# Working through nanobody substitutions against a DUF1902 domain-containing protein

The target here is a DUF1902 domain-containing protein from Bosea sp., and the sequence used may be just one domain of it.

Target sequence: MDSKLALRVFVSHDAANSVWFVVESDIPGLNVEAPSLDALVEAVTDLAPDLIGDNMRDRDRASSEIAISIRHQLTVKPLQAA

The binder is a nanobody, a single antibody domain that usually recognizes its target through three variable loops: CDR1, CDR2 and CDR3.

Starting binder sequence: EVQLQESGGGLVQAGGSLRLSCAASGSVSSSSTMGWYRQAPGKQREVVAVILGGGVTYYVDSVKGRFTISRDNAKNTVYLQMNSLKPEDTAVYYCNVGESLFSDDAEWGKGTLVTVSS

Modelled complex:
């Protein structure tokens, strides 16, 4: 896998609302929410080819395959000083 | 044969809200993808929001956080709640029922005009 072409997709879980969502992405326009992580990954896989082709085609046309790295970020609330 | 009927468009001031509805007549599978697209004058039709059969939603960058898509499978109806409207949201809004985000294999509705004045 060529890390130069790996596009990063940062995901998170909103426990209060029981949804998984894309927080930030190297793929422009990847604004997806899903009821499970598996559903979110599947949606990213389905949408990414079109979004990459629409917004990044000229830059990556010569590449054979583009890897997508999905990162799960844990968001915690810092303790307040007592 | 599926026919789509959009409603809820109109003129609204910036910062306002509208709710679009699109009812499908005929049989529509609960696993179908339903979505809202829009076309501003002189531009290509673009996706706005999509809801897939498993409850996955997708939004274009410019509407994320302001628009909410939902569906009522019992009524074969998809909704688009549009809040914090901006002049750049001005377009004809179309609904579509299909199998994927960019599919053109289903017929489109006639569209409903949304005009946002500043």
């Amino acid at each position: 896998m060529d890390s130069k072409l790996a596009l990063r997709v940062f995901v998170s879980h909103d426990a209060a609302n029981s949804v998984w969502f894309v927080v930030e992405s190297d793929i422009p326009g990847l604004n997806v929410e899903a009821p499970s992580l598996d559903a979110l990954v599947e949606a990213v896989t389905d949408l990414a080819p079109d979004l990459i082709g629409d917004n990044m085609r000229d830059r990556d046309r010569a590449s054979s395959e583009i890897a997508i790295s999905i990162r799960h970020q844990l968001t915690v609330k810092p303790l307040q000083a007592a | 044969e599926v026919q789509l009927q959009e409603s809820g468009g109109g003129l609204v001031q910036a910062g306002g809200s509208l709710r679009l509805s699109c009812a499908a007549s005929g049989s529509v599978s609960s696993s179908s993808t339903m979505g809202w697209y829009r076309q501003a004058p002189g531009k290509q039709r673009e996706v706005v929001a999509v809801i897939l059969g498993g409850g996955v939603t997708y939004y274009v960058d410019s509407v994320k956080g302001r628009f909410t898509i939902s569906r009522d499978n019992a009524k074969n109806t998809v909704y688009l709640q549009m809040n914090s409207l901006k002049p750049e949201d001005t377009a004809v809004y179309y609904c579509n029922v299909g199998e994927s985000l960019f599919s053109d294999d289903a017929e489109w509705g006639k569209g409903t005009l949304v005009t946002v004045s500043s």

Binder residues are numbered sequentially along that chain, not by an antibody scheme. All structures and outcomes below are computed, not measured: a structure prediction model proposed each complex, and each verdict on binding reflects how that model scored the interface. Whether any of these designs binds in reality is unknown.

As for how the starting design sits, the model could not say with any confidence. It gave no dependable placement on the target, so at the outset no binder residue could be credited with a contact. Each trial below changes the running best, and a substitution is carried forward only if it is predicted to improve on it.

## Trial 1: F102→D

Scoring of F102→D against the target places it below the running best, as a predicted binder. The running best stayed as it was. F102 sits in CDR3, and the change swaps a large, nonpolar aromatic ring for a small, negatively charged side chain. Neither version had a trustworthy placement, so there are no contacts to compare. A plausible inference is that the loop lost greasy surface it could have buried against a partner.

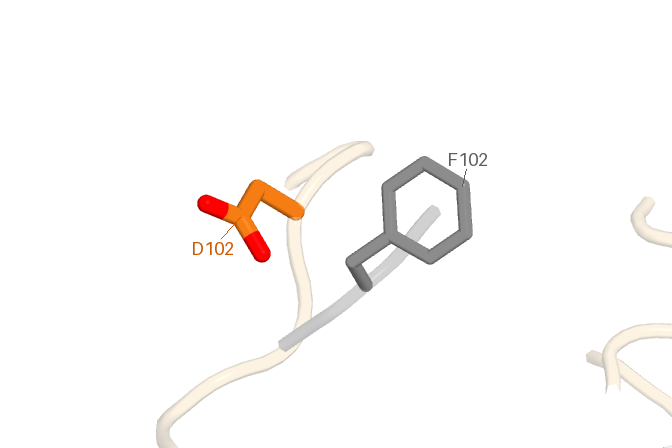
Close-up of F102→D, with the old binder laid onto the new pose: old side chain gray, new one orange, and no target residue close enough to be drawn in blue. These views use one predicted model apiece and draw its polar contacts as dashes; the discussion ignores those that don't recur across predictions.

## Trial 2: G54→N with L101→K

It is through G54→N in CDR2 and L101→K in CDR3 that the binder was modified, and its predicted affinity for the target held steady. The pair was not carried forward. N54 adds a polar side chain where glycine had none, while K101 replaces a nonpolar side chain with a positively charged one. The pose remained unreliable before and after, so the contacts explain nothing here, and the two effects cannot be separated.

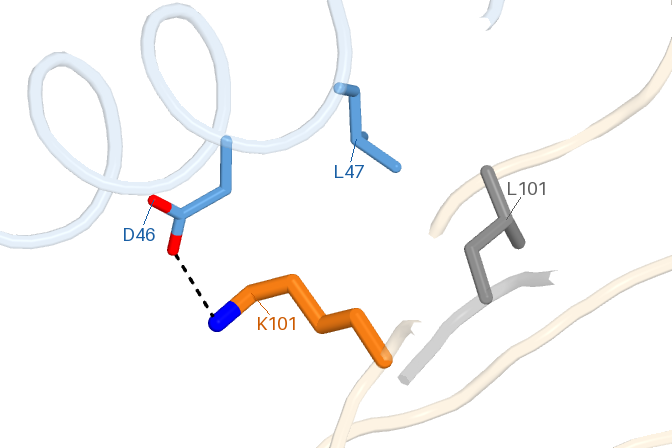
Close-up of L101→K, with target residues D46 and L47 drawn.

## Trial 3: G55→R with L101→D

With G55→R and L101→D together, the binder was expected to bind less tightly. The running best was kept. One substitution put a long, positive side chain into CDR2, and the other put a negative one into CDR3 in place of leucine. Again there was no dependable pose on either side of the comparison. Since the two were made together, the predicted loss cannot be pinned on either.

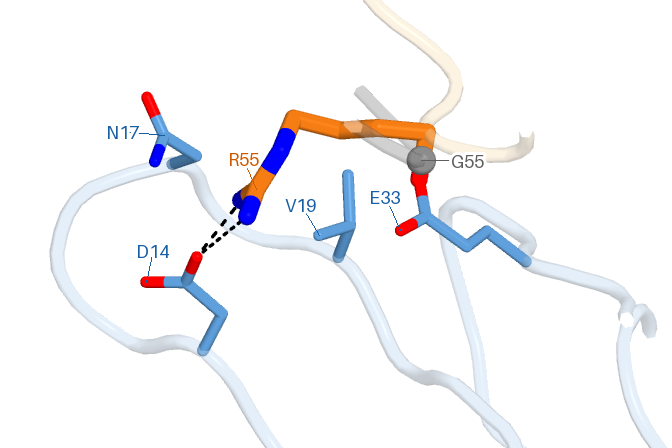
Close-up of G55→R, with the old binder laid onto the new pose and target residues D14, N17, V19 and E33 drawn.

## Trial 4: Y58→A

The outcome of Y58→A for predicted engagement of the target was a loss, and Y58 stayed in the running best. This CDR2 position went from a broad aromatic side chain to a single methyl group. No confident contacts were available for either residue. The likely reason is simple size: alanine has very little surface to offer a partner.

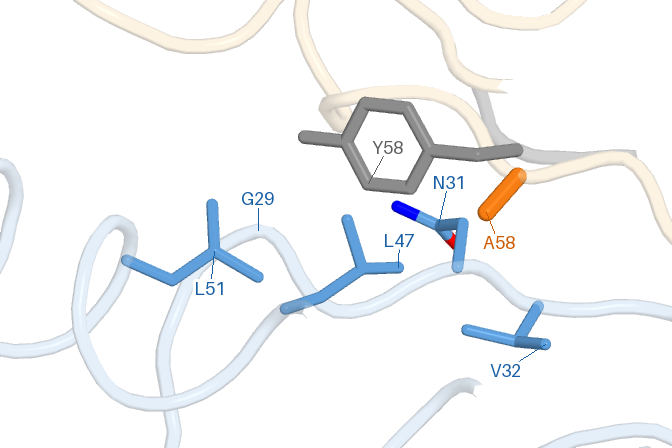
Close-up of Y58→A, with target residues G29, N31, V32, L47 and L51 drawn.

## Trial 5: V56→I

Scoring of V56→I against the target places it below the running best in predicted binding, so V56 was retained. This is a gentle change, also in CDR2: isoleucine is as nonpolar as valine and only slightly larger. With no reliable placement for either version, the contacts offer no explanation. One possibility is that even a little extra bulk is unwelcome at this position.

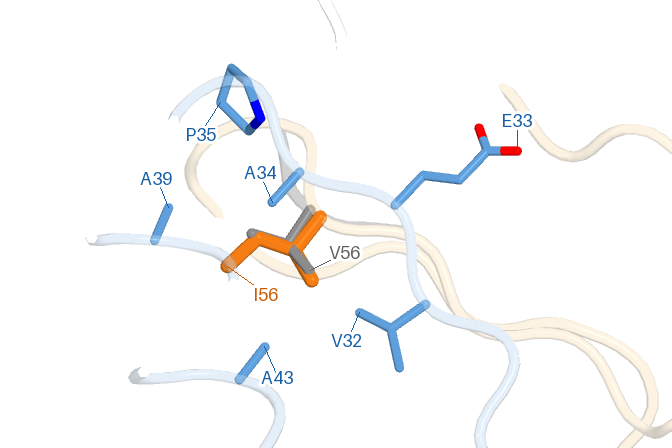
Close-up of V56→I, with target residues V32, E33, A34, P35, A39 and A43 drawn.

## Trial 6: G55→K

It is through G55→K that the binder was modified, and its predicted affinity for the target fell. G55 was kept. Here a long, positively charged side chain replaced the smallest residue there is, this time with no second substitution to confuse matters. The pose was still uncertain before and after. The loss may reflect a lack of room for a long side chain at this point in CDR2.

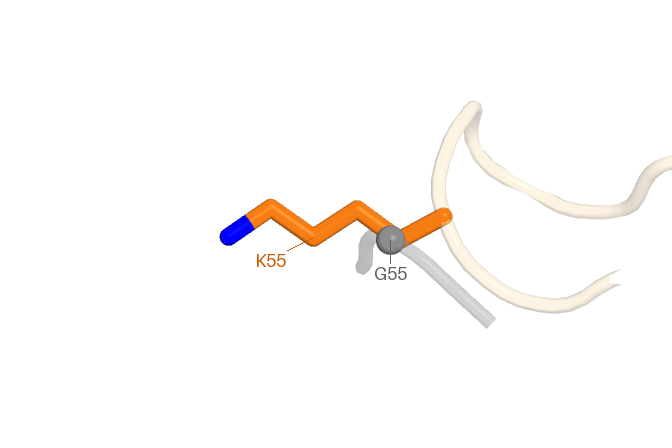
Close-up of G55→K, with no target residue close enough to be drawn.

## Trial 7: G54→S

With G54→S, the binder was expected to bind just as tightly, and the running best did not change. Serine adds a small polar group to CDR2. In the new model S54 made only marginal contact with the target's P35, where G54 had no dependable contact at all. So slight a touch is probably too little to matter.

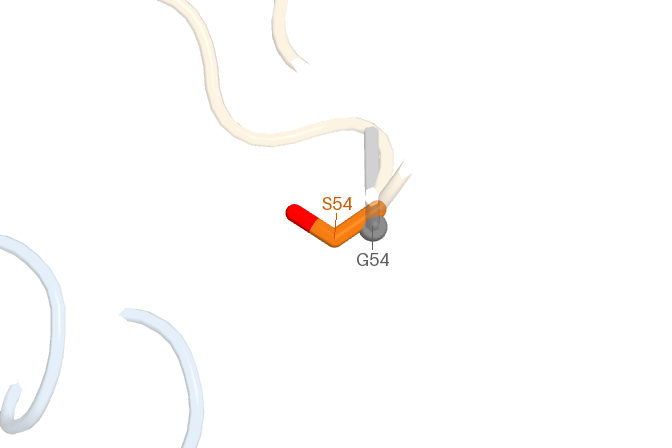
Close-up of G54→S, with no target residue close enough to be drawn.

## Trial 8: V56→R

The outcome of V56→R for predicted engagement of the target was a loss, so V56 remained. The substitution exchanged a compact nonpolar side chain for a long, positively charged one. As neither model gave a confident pose, no contact accounts for the result. Size is again a reasonable suspect, since arginine is much bulkier than valine.

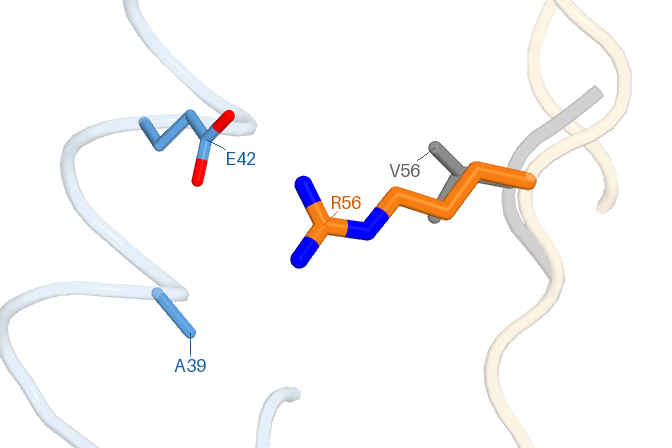
Close-up of V56→R, with the old binder laid onto the new pose and target residues A39 and E42 drawn.

## Trial 9: T57→R

Scoring of T57→R against the target places it far above the running best in predicted binding, and R57 was carried forward. T57, in CDR2, had no reliable contact. R57 formed a salt bridge with the target's E33, packed against that same residue, and shared a backbone-to-backbone hydrogen bond with it. E33 lies on a strand of the target. The attraction between a positive arginine and a negative glutamate is the probable source of the gain, as threonine carries no charge to offer.

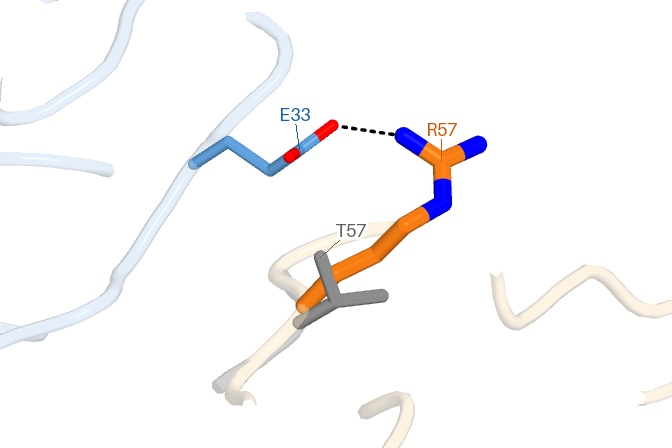
Close-up of T57→R, with target residue E33 drawn.

## Trial 10: G55→H

It is through G55→H that the binder was modified, and its predicted affinity for the target fell. G55 stayed. In the running best, now carrying R57, G55 lightly brushed the target's E33, A34 and P35. H55 packed more firmly against P35, but its contacts with E33 and A34 were no longer listed. The added ring may simply be too large for a spot where glycine sits close to the target.

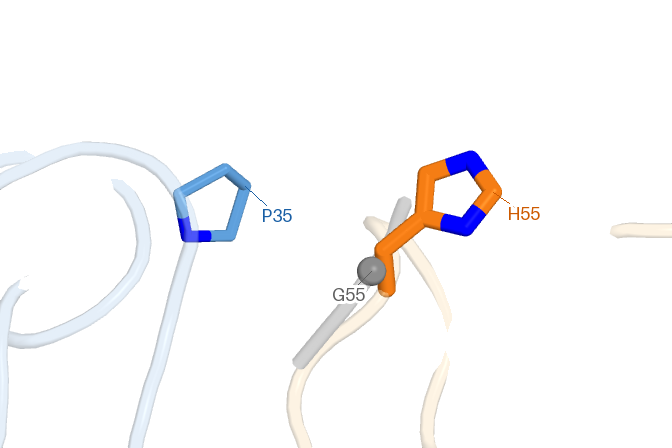
Close-up of G55→H, with target residue P35 drawn.

## Trial 11: V56→F

With V56→F, the binder was expected to bind far less tightly, and V56 was kept. Before the change, V56 packed against the target's A43, a small helix residue. Afterward the model lost its confident placement altogether, so F56 has no contacts to report. Phenylalanine is nonpolar like valine but considerably larger, which suggests that bulk, not greasiness, was the trouble.

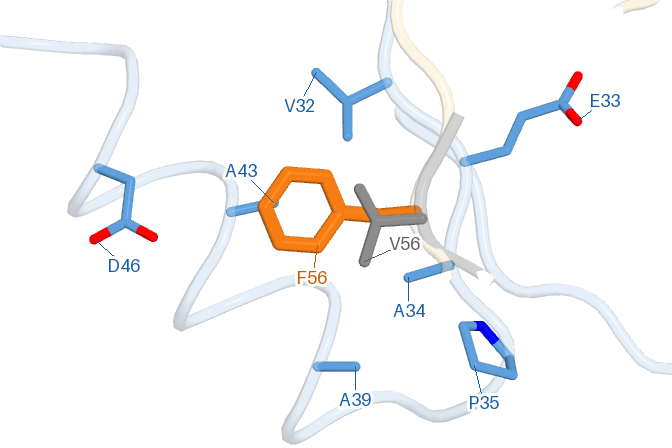
Close-up of V56→F, with target residues V32, E33, A34, P35, A39, A43 and D46 drawn.

## Trial 12: Y58→I

The outcome of Y58→I for predicted engagement of the target was a loss, and Y58 was retained. The tyrosine had light contacts with the target's G29, N31, V32 and L47. I58 packed more closely on V32 and L47 but no longer reached G29 or N31. Greasy contact alone evidently did not compensate in the model, perhaps because the flat aromatic ring was gone.

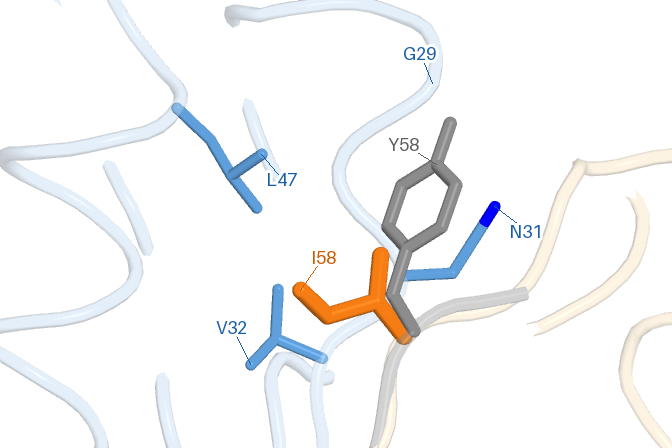
Close-up of Y58→I, with target residues G29, N31, V32 and L47 drawn.

## Trial 13: Y58→L

Scoring of Y58→L against the target places it far below the running best in predicted binding, so Y58 stayed again. L58 packed on V32 and L47 and lost the tyrosine's light contacts with G29 and N31. Elsewhere, V56 gained packing on the target's A34, while Y59 lost its packing on E33. As with isoleucine, the missing aromatic ring is a likely cause, though the contacts do not show why leucine fared so much worse.

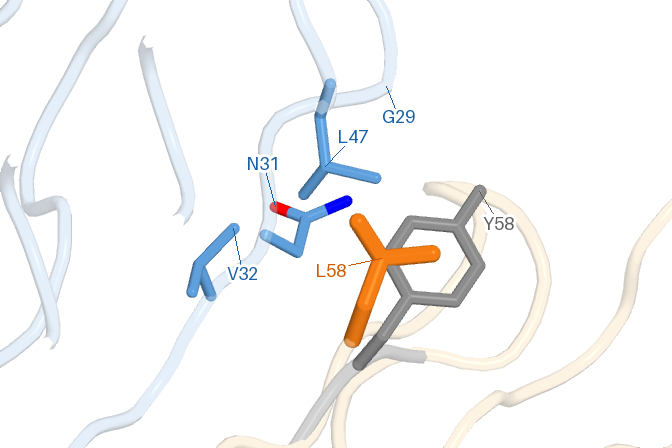
Close-up of Y58→L, with target residues G29, N31, V32 and L47 drawn.

## Trial 14: Y59→I

It is through Y59→I that the binder was modified, and its predicted affinity for the target held steady. The substitution was not carried forward. Y59, at the end of CDR2, made backbone hydrogen bonds with the target's N31 and packed its side chain on E33. I59 kept the backbone bonds and lost the packing, while neighboring Y58 gained packing on L47. This position may depend more on its backbone than on its side chain.

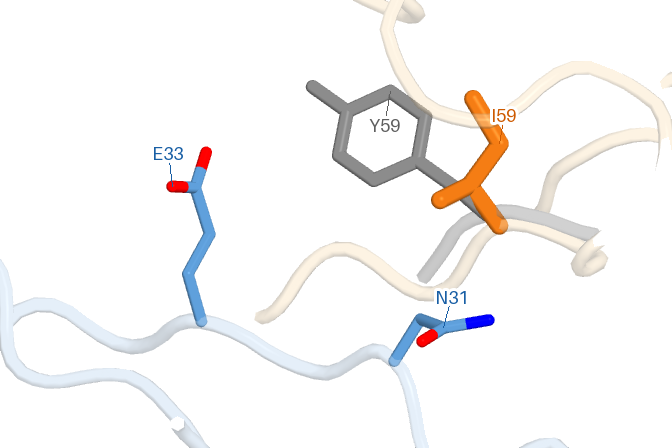
Close-up of Y59→I, with target residues N31 and E33 drawn.

## Trial 15: G53→A

With G53→A, the binder was expected to bind just as tightly, and G53 remained in the running best. The change adds one methyl group in CDR2. Neither G53 nor A53 made a lasting contact with the target, so an unchanged prediction is unsurprising.

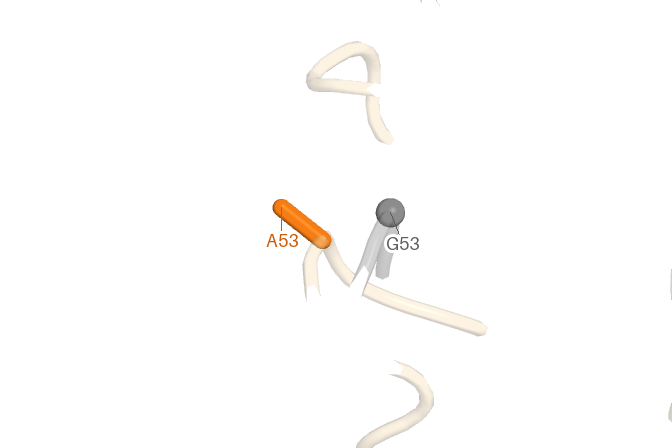
Close-up of G53→A, with no target residue close enough to be drawn.

## Trial 16: V56→R, retried beside R57

The outcome of V56→R for predicted engagement of the target was a large loss, and V56 stayed. This time there was a pose to inspect. V56 had packed on A43; R56 packed on A34, A39 and A43 and formed salt bridges with the target's E42 and D46. Y58 also gained packing on L47, and Y59 a hydrogen bond to E33. The longer list of contacts does not explain the loss, though arginine's bulk beside small alanines may have carried a cost.

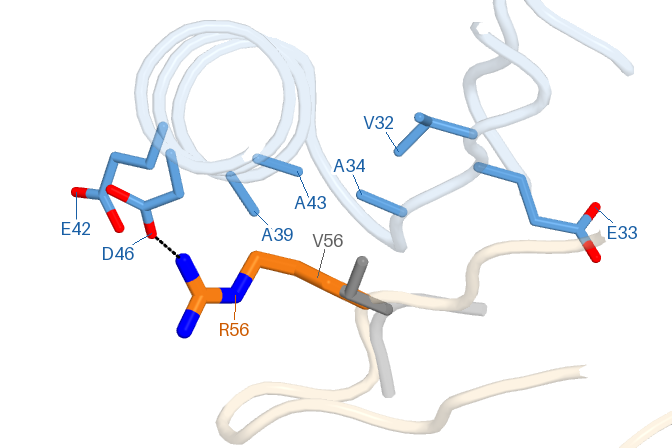
Close-up of V56→R, with target residues V32, E33, A34, A39, E42, A43 and D46 drawn.

## Trial 17: V56→T

Scoring of V56→T against the target places it above the running best in predicted binding, and T56 was carried forward. Threonine is about the size of valine but has a hydroxyl group. The contact moved from A43 to A34, and Y58 gained packing on L47. A compact side chain seems to suit this spot, although the contacts do not show what the hydroxyl contributes.

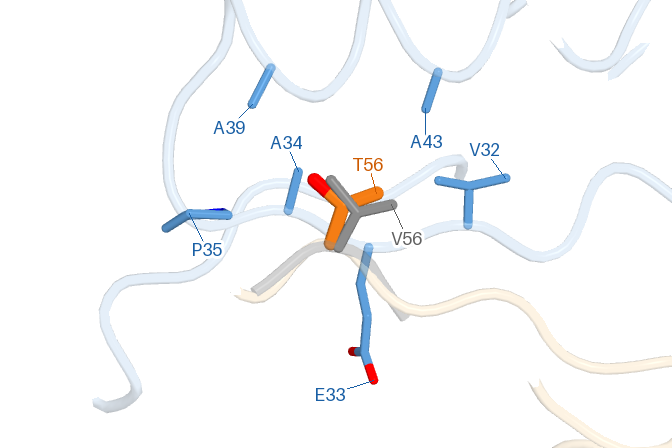
Close-up of V56→T, with target residues V32, E33, A34, P35, A39 and A43 drawn.

## Trial 18: Y59→D with F102→L

It is through Y59→D and F102→L together that the binder was modified, and its predicted affinity for the target rose. Both were carried forward. D59 kept the backbone hydrogen bonds to N31, and L102 packed on L47 and D50 just as F102 had. Y58 gained packing on L51, while L101 gained packing on D46 and a hydrogen bond to it from its own backbone. Neither substitution was tested alone on this background, so the credit cannot be divided.

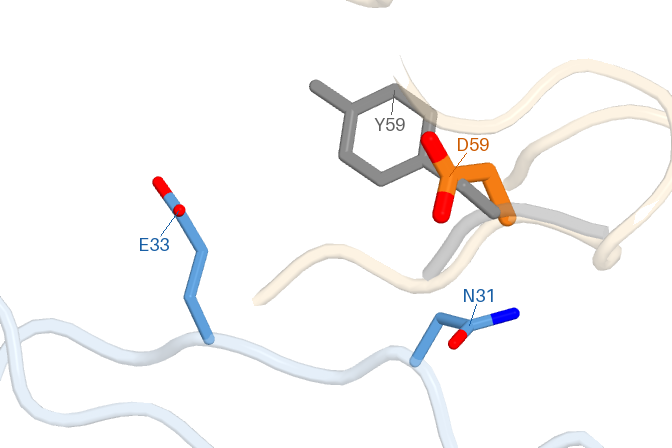
Close-up of Y59→D, with target residues N31 and E33 drawn.

## Trial 19: Y58→F

With Y58→F, the binder was expected to bind just as tightly, so Y58 was kept. The substitution removes only the tyrosine's hydroxyl group. Y58 packed on L47 and L51; F58 held both and added N31. The ring therefore appears to do most of the work, with the hydroxyl adding little.

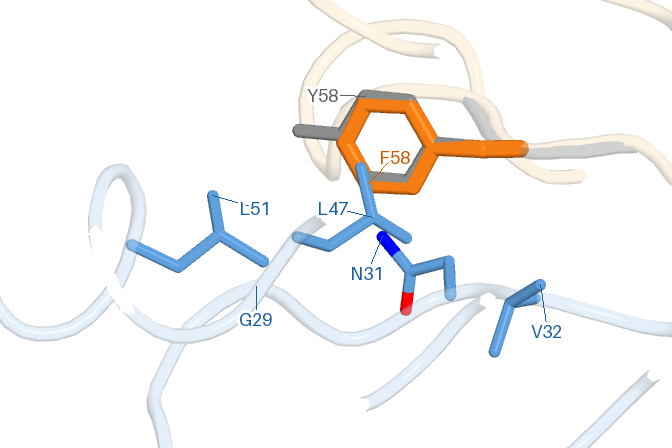
Close-up of Y58→F, with target residues G29, N31, V32, L47 and L51 drawn.

## The overall best, and what this target wants

The overall best is the design from trial 18, which carries T56, R57, D59 and L102. It is predicted to bind far better than the starting design, with moderate confidence in its interface.

Final binder sequence: EVQLQESGGGLVQAGGSLRLSCAASGSVSSSSTMGWYRQAPGKQREVVAVILGGGTRYDVDSVKGRFTISRDNAKNTVYLQMNSLKPEDTAVYYCNVGESLLSDDAEWGKGTLVTVSS

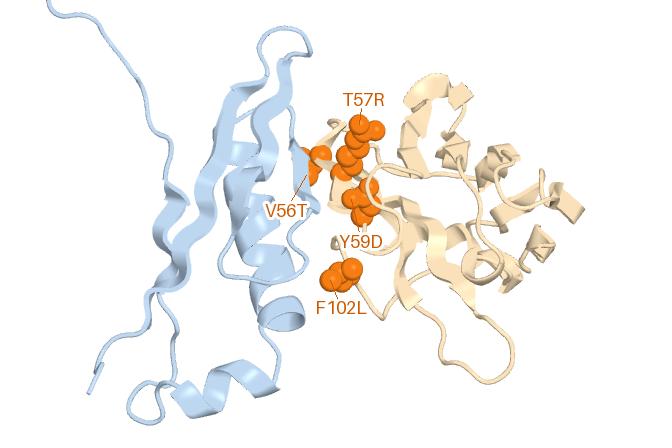
The whole final complex, target pale blue and binder pale orange, with the side chains that differ from the start shown as orange spheres.

The predictions favor a binder that lays CDR2 along the target's strand from N31 to A34 and rests CDR3 on the helix residues around A43 to D50. At position 57 they favor a positive side chain: arginine pairs with E33, and this was the one large gain. Position 58 calls for an aromatic ring against L47 and L51. Tyrosine and phenylalanine scored alike, while alanine, isoleucine and leucine all lost ground.

Position 56, facing A34, favors something compact. Threonine did best, and isoleucine, phenylalanine and arginine were all predicted to be worse than valine. Position 55 is best left as glycine, since lysine and histidine each cost predicted binding, and arginine did so alongside a second change.

Position 59 tolerates variety while its backbone holds N31, with D61 and K64 also bonding to N31 from the framework. Aspartate there is favored only as part of a pair. In CDR3, L101 and L102 supply nonpolar contact near L47, and an acidic residue at 102 is best avoided. Leucine at 102 shares its credit with D59, so its own value remains open.